A protein surface made largely of β-strands poses a mixed chemical problem: backbone groups need hydrogen-bond partners, while acidic, basic and nonpolar side chains lie close together. A nanobody faced such a site on a PilZ domain-containing protein from unclassified Candidatus Omnitrophota. All structures and binding effects described here were computed, not measured.

Target: MSEKRKFMRFDVAVEVEYMVPGNSAPIEGISVTRNLSREGMQITVNSKLVPGTELEIKLRIPEDVAPVYAKGDLVWVEKSEVKTESASGIKFTQMSPFDRNRILDHVYKEWVEQQIGQNTNAPRNK

Starting nanobody: QVQLQESGGGLVQAGGSLRLSCAASERTFSIGAMGWFRQGPGKEREFAAAINWRSGSTYYADSVKGRFTISRDNDKNTVYLQMNSLKPDDTAVYYCAASDSFLWRRFVNPEGIDYWGQGTQVTVSS

Structure prediction before any mutation:
Amino acid sequence: MSEKRKFMRFDVAVEVEYMVPGNSAPIEGISVTRNLSREGMQITVNSKLVPGTELEIKLRIPEDVAPVYAKGDLVWVEKSEVKTESASGIKFTQMSPFDRNRILDHVYKEWVEQQIGQNTNAPRNK
Amino acid sequence: QVQLQESGGGLVQAGGSLRLSCAASERTFSIGAMGWFRQGPGKEREFAAAINWRSGSTYYADSVKGRFTISRDNDKNTVYLQMNSLKPDDTAVYYCAASDSFLWRRFVNPEGIDYWGQGTQVTVSS
């Protein structure tokens, strides 16, 4: 059970900028995570992107002054011919152990806060 | 607060070269992109070149592509603009610019810039 904490993935909203590097006109966008873990995230991306694409990533953890910068691989993209952006899964491929722990800490704090929020109507006899 | 200090402007003959420098003073960990805008006589301030602060990917306005080269030295928090094959139309005040976003679509608009330098005059004579 305690080993699962390092693989935690929760529905946590974190602002993300992503970019596919290029010589002239990179594919880029702004998204918000649908879920997040120390190993990866689900975000929407430009529908033209395909699995195997490498991304530059900037995550803005709200309680932290410094953002997390990473590289990641686009693992899957939901197919759509009508949307300009599609749901996608991204695996982080270049991220320091320190930054991976920053993500894990944020995910855990959000999970704990959700548990506390569900108890806001609980009796206040402590 | 990021402060930007330009240097390297001056008078040069057409066909000549200049190298501009811009040093950032502090707290560059939030900066996603740096680069240069220019404002010619009687014209609006326009994008010239940008570099992604982390990856080093570069982007250029069509009017300078192939003649200007942007580069960085992250240890000195400095970005450079090597301007070759200068033309009288390149005469402008050149402004160093930085954005917390690393998205070049935001960087190409003055409204997407978070920090401006004071500007340095470049004059190209025939």

Numbering ran sequentially along each chain, not by an antibody scheme. At the start, the binder's CDR3 loop lay against target strand residues including E17, E28 and K58, with CDR1 and CDR2 also touching the site.

## Mutant 1: F29S

In CDR1, serine replaced F29, which had rested against target loop residues V65 and A66. The mutant ranked higher and became the working design. S29 only grazed target Y69, but binder G32 gained a backbone hydrogen bond to that tyrosine, and binder D100 formed salt bridges with target K58 and R60. Removing the ring may have let the loops settle more favorably.

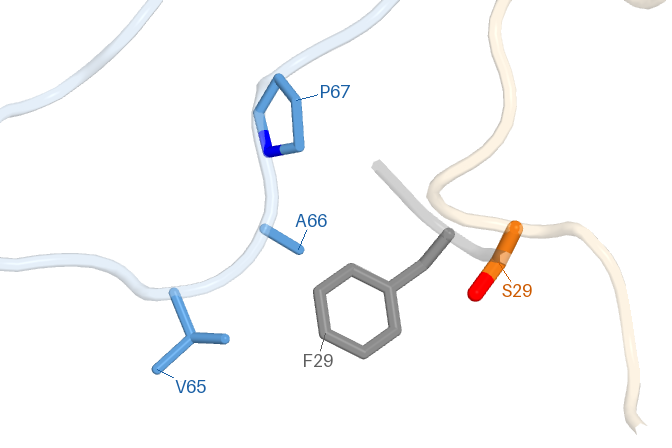
F29S beside target V65, A66 and P67, with the old side chain gray, the new one orange and target residues blue. Dashes in these pictures mark polar contacts in a single prediction; only those that persist from model to model count as bonds in the text.

## Mutant 2: R54Y

R54 in CDR2, which lay against target Y69, became tyrosine. This was predicted to weaken binding, so arginine stayed. Y54 kept the contact, but binder G32, N52 and D100 lost their respective interactions with target Y69, M19 and K58. Accommodating a rigid ring perhaps shifted the neighboring loops.

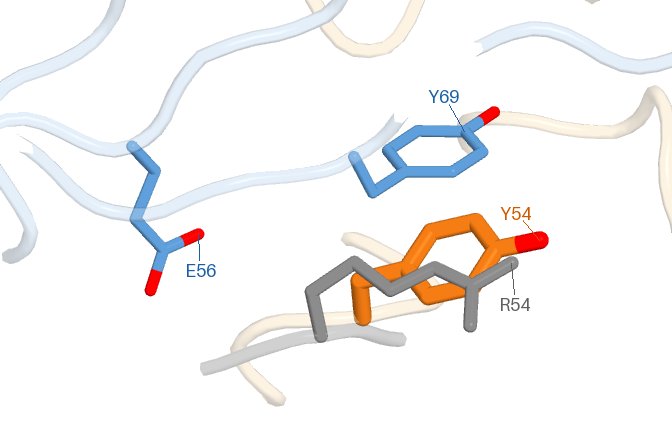
R54Y with target E56 and Y69.

## Mutant 3: I31L

Leucine replaced CDR1 residue I31, which only brushed target Y69. The mutant came out behind in the prediction and was dropped. L31 made similarly faint contact, yet the interactions lost in mutant 2 disappeared again, suggesting that this side chain helped shape the loop.

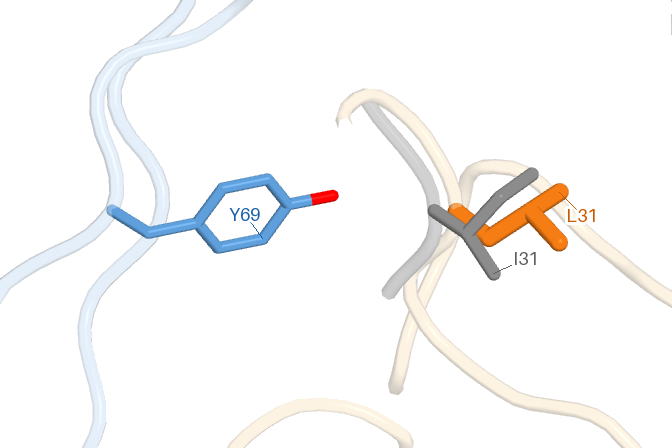
I31L beside target Y69.

## Mutant 4: S55G

S55 of CDR2, in contact with target E56, became glycine. It ranked lower, and serine was retained. G55 scarcely reached E56, and binder S57 lost its hydrogen bond to the backbone of target G22. Glycine probably gave up a close fit and loosened the loop.

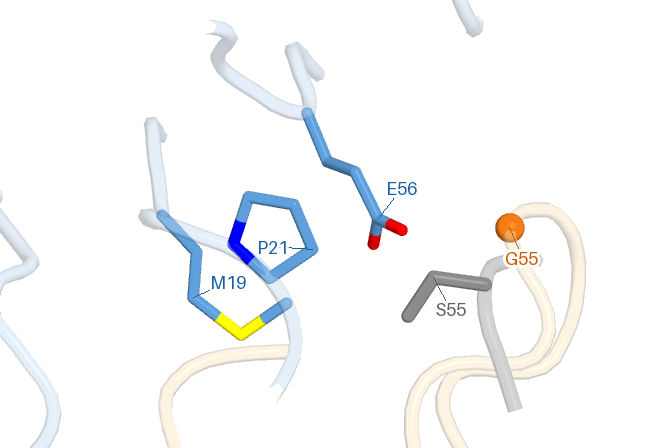
S55G with target M19, P21 and E56.

## Mutant 5: I31V

Binder I31, at the fringe of target Y69, was shortened to valine. The ranking hardly moved, and isoleucine stayed. V31 also just grazed the tyrosine. Valine shares isoleucine's β-branching, whereas leucine does not, so branching may have mattered more than size.

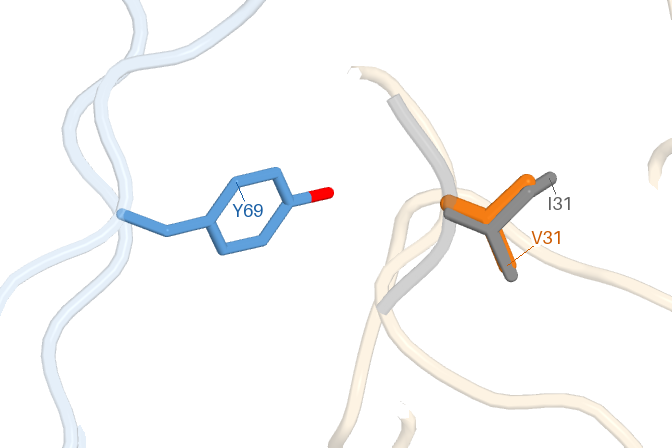
I31V beside target Y69.

## Mutant 6: D100E

Glutamate replaced D100 in CDR3, which had made salt bridges with target K58 and R60 and backbone hydrogen bonds to K58 and Y69. The replacement was predicted to strengthen binding and entered the working design. E100 gave up the backbone bond to K58 but kept the other interactions and added packing against target K58 and P67. The extra methylene plausibly supplied contact surface while preserving the charge pairing.

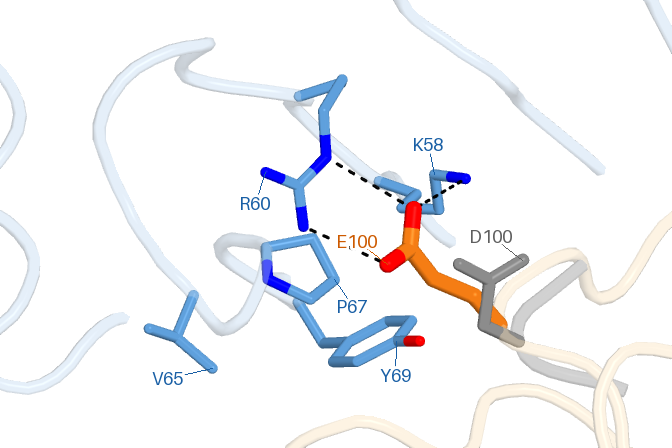
D100E among target K58, R60, P67 and Y69.

## Mutant 7: R54Y

With E100 in place, binder R54, still against target Y69, was again changed to tyrosine. The mutant ranked far lower and was set aside. Y54 stayed on Y69, and new hydrogen bonds joined binder I31 to that residue and binder N52 and S55 to target E56. However, binder G32 and S57 lost their hydrogen bonds, and E100 its packing on target K58. These losses apparently outweighed the gains.

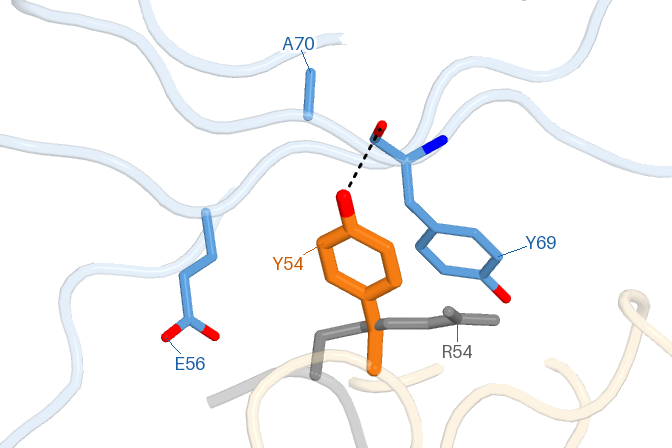
R54Y with target E56, Y69 and A70.

## Mutant 8: L103N

CDR3 residue L103, nestled against target E17, E28 and I30, became asparagine. This mutant fell far behind in the prediction and was discarded. No reliable binding arrangement emerged, so its contacts could not be read. A polar amide was presumably a poor match for I30 and the hydrocarbon portions of the glutamates.

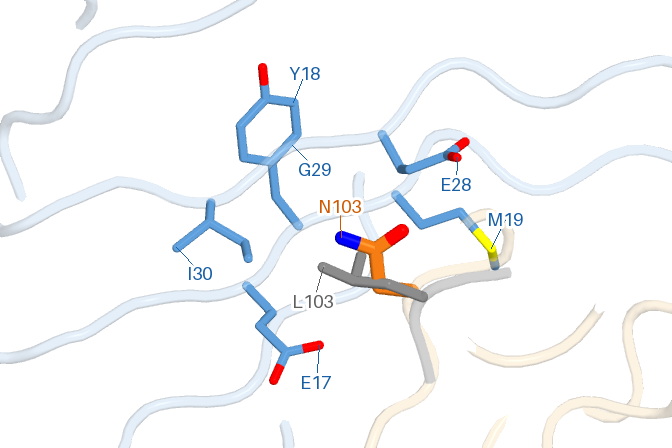
L103N with target E17, E28 and I30.

## Mutant 9: S29D

Aspartate replaced binder S29, which lightly touched target A66, P67 and Y69. Predicted binding was essentially unchanged, so serine remained. D29 settled against A66 without forming a salt bridge, which may explain why its charge brought no benefit.

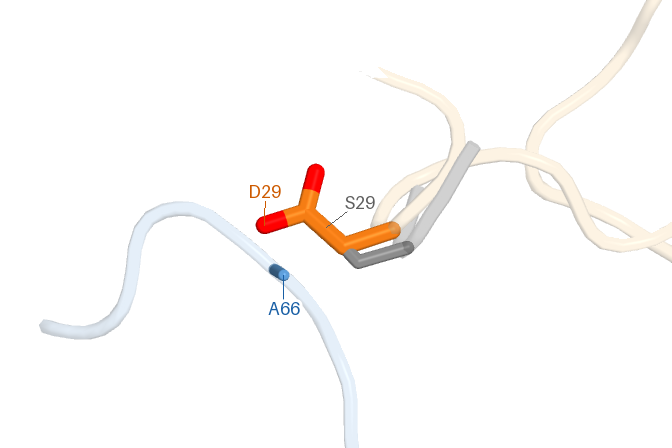
S29D beside target A66.

## Mutant 10: S55H

Binder S55, resting on target E56, was exchanged for histidine. The result ranked lower and was not kept. H55 contacted target P21 and E56 and hydrogen-bonded to the latter, but binder S57 lost its bond to target G22, and binder F102 its contact with target M19. The ring likely gained its contacts by displacing others.

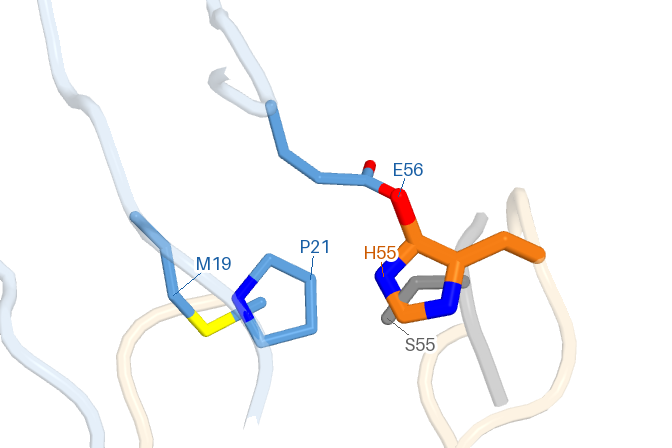
S55H with target M19, P21 and E56.

## Mutant 11: L103F

Phenylalanine took the place of binder L103 against target E17, E28 and I30. It was predicted to weaken binding greatly, and leucine stayed. F103 kept those partners and added target G29, while new hydrogen bonds formed elsewhere. Yet binder E100 lost its salt bridge and packing with target K58, and binder S57 its bond to target G22. Together with the asparagine result, this suggested a need for leucine's size and shape as well as its nonpolar character.

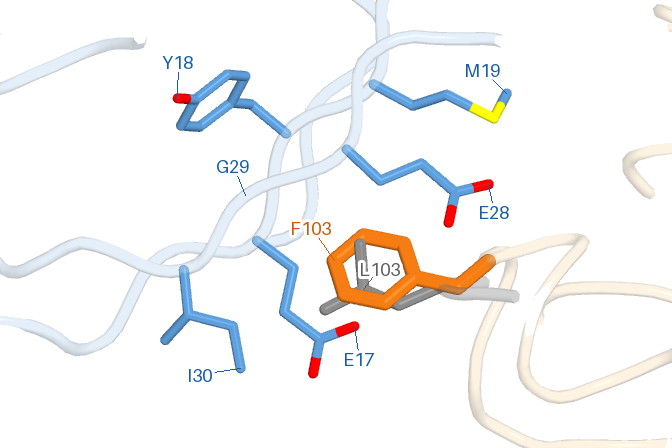
L103F with target E17, E28, G29 and I30.

## Mutant 12: F102I

Isoleucine replaced CDR3 residue F102, which had touched target E17, Y18, M19, E56, I57, K58 and Y69. The mutant came out ahead in the prediction and became the working design. I102 preserved a backbone hydrogen bond to E17 and all the packing except that with M19. The contacts alone did not explain the gain, though a β-branched residue may have favored an extended backbone beside the target's strands.

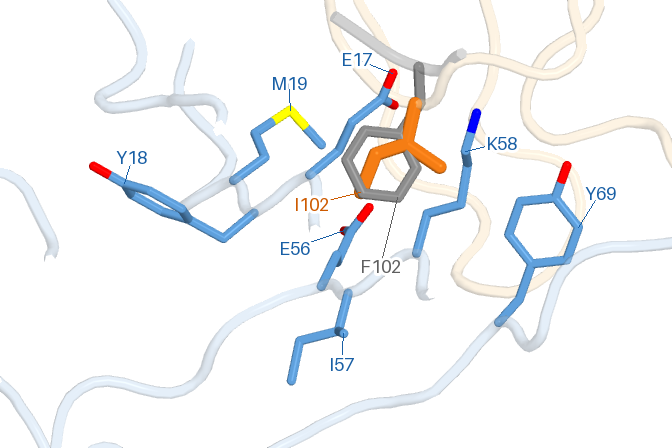
F102I among target E17, Y18, M19, E56, I57, K58 and Y69.

## Mutant 13: R54Y

In the design carrying I102, tyrosine again replaced binder R54 beside target Y69. This time the ranking was about level, and arginine was kept. Y54 reached target Y69, A70 and Q94, hydrogen-bonding to the Q94 backbone, while binder W104 traded target M19 for S24 and A25. Binder G32 kept the bond it had lost in both earlier attempts, so the cost of tyrosine seemed to depend on the surrounding loops.

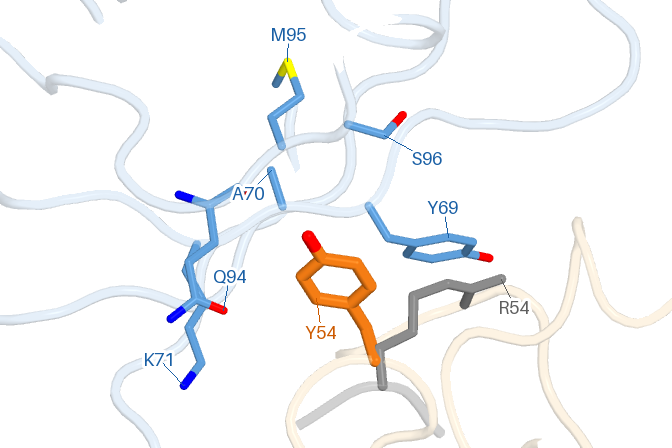
R54Y with target Y69, A70 and Q94.

## Mutant 14: W104L

W104 in CDR3, which covered target M19 and P26, became leucine. The prediction showed little difference, and tryptophan remained. L104 lost that packing, and binder S55 lost its own with target E56. The backbone hydrogen bond from position 104 to target E28 survived and may have mattered more than the large ring.

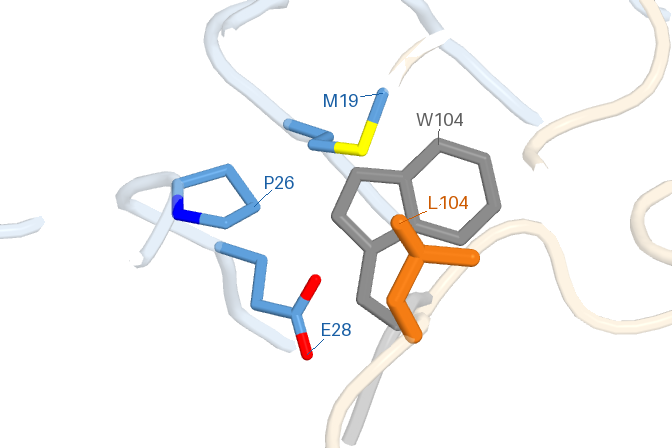
W104L with target M19, P26 and E28.

## Mutant 15: R105K

Lysine replaced CDR3 residue R105, which had a backbone hydrogen bond to target E28. The two ranked about equally, leaving the working design unchanged. K105 kept the bond and also leaned against E28. Conserving the charge and backbone interaction probably made the exchange neutral.

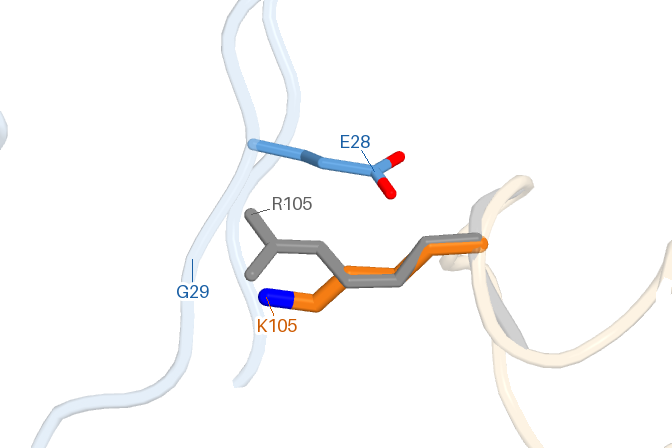
R105K beside target E28 and G29.

## Mutant 16: S55K

Binder S55, next to target E56, became lysine. Binding was predicted to weaken, so serine stayed. K55 lay against target P21 and E56 but brought its positive charge near target K71. Repulsion may have contributed, although the glycine and histidine results pointed to a broader preference for serine's size.

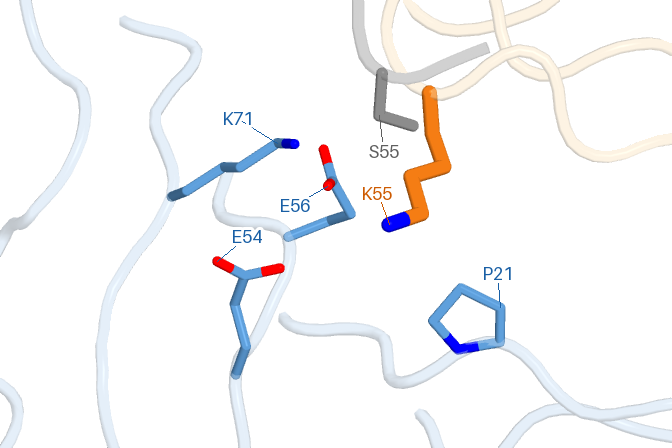
S55K with target P21, E54, E56 and K71.

## The resulting design

The best design combined F29S, D100E and F102I. It ranked far higher than the start, and its interface was predicted with confidence.

Final nanobody: QVQLQESGGGLVQAGGSLRLSCAASERTSSIGAMGWFRQGPGKEREFAAAINWRSGSTYYADSVKGRFTISRDNDKNTVYLQMNSLKPDDTAVYYCAASESILWRRFVNPEGIDYWGQGTQVTVSS

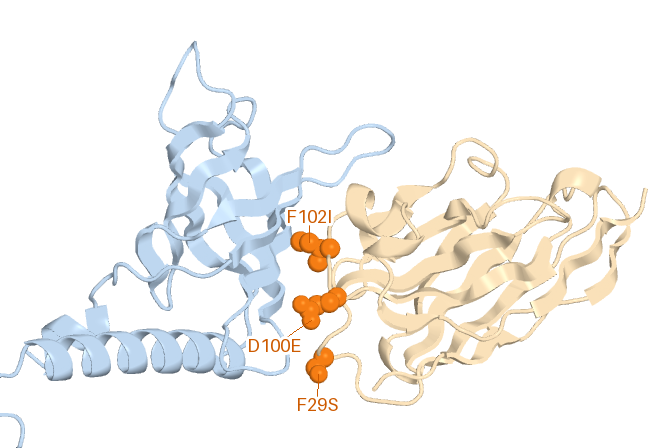
The final complex, with the target pale blue, the binder pale orange and side chains differing from the start as orange spheres.

The predictions favored an interface carried by CDR3: glutamate at binder position 100 pairing with target K58 and R60, S101 hydrogen-bonding to target E17, and aliphatic I102 and L103 covering the strands. Binder positions 104 and 105 held target E28 through backbone bonds and tolerated leucine and lysine, respectively.

In the supporting loops, the predictions favored a small polar residue at 29, a β-branched one at 31 and serine at 55. They argued against asparagine or phenylalanine at 103, glycine or bulky residues at 55, and tyrosine at 54, which was neutral at best. Added contacts were worth little when they disrupted the binder's existing hold on target G22, K58 or Y69.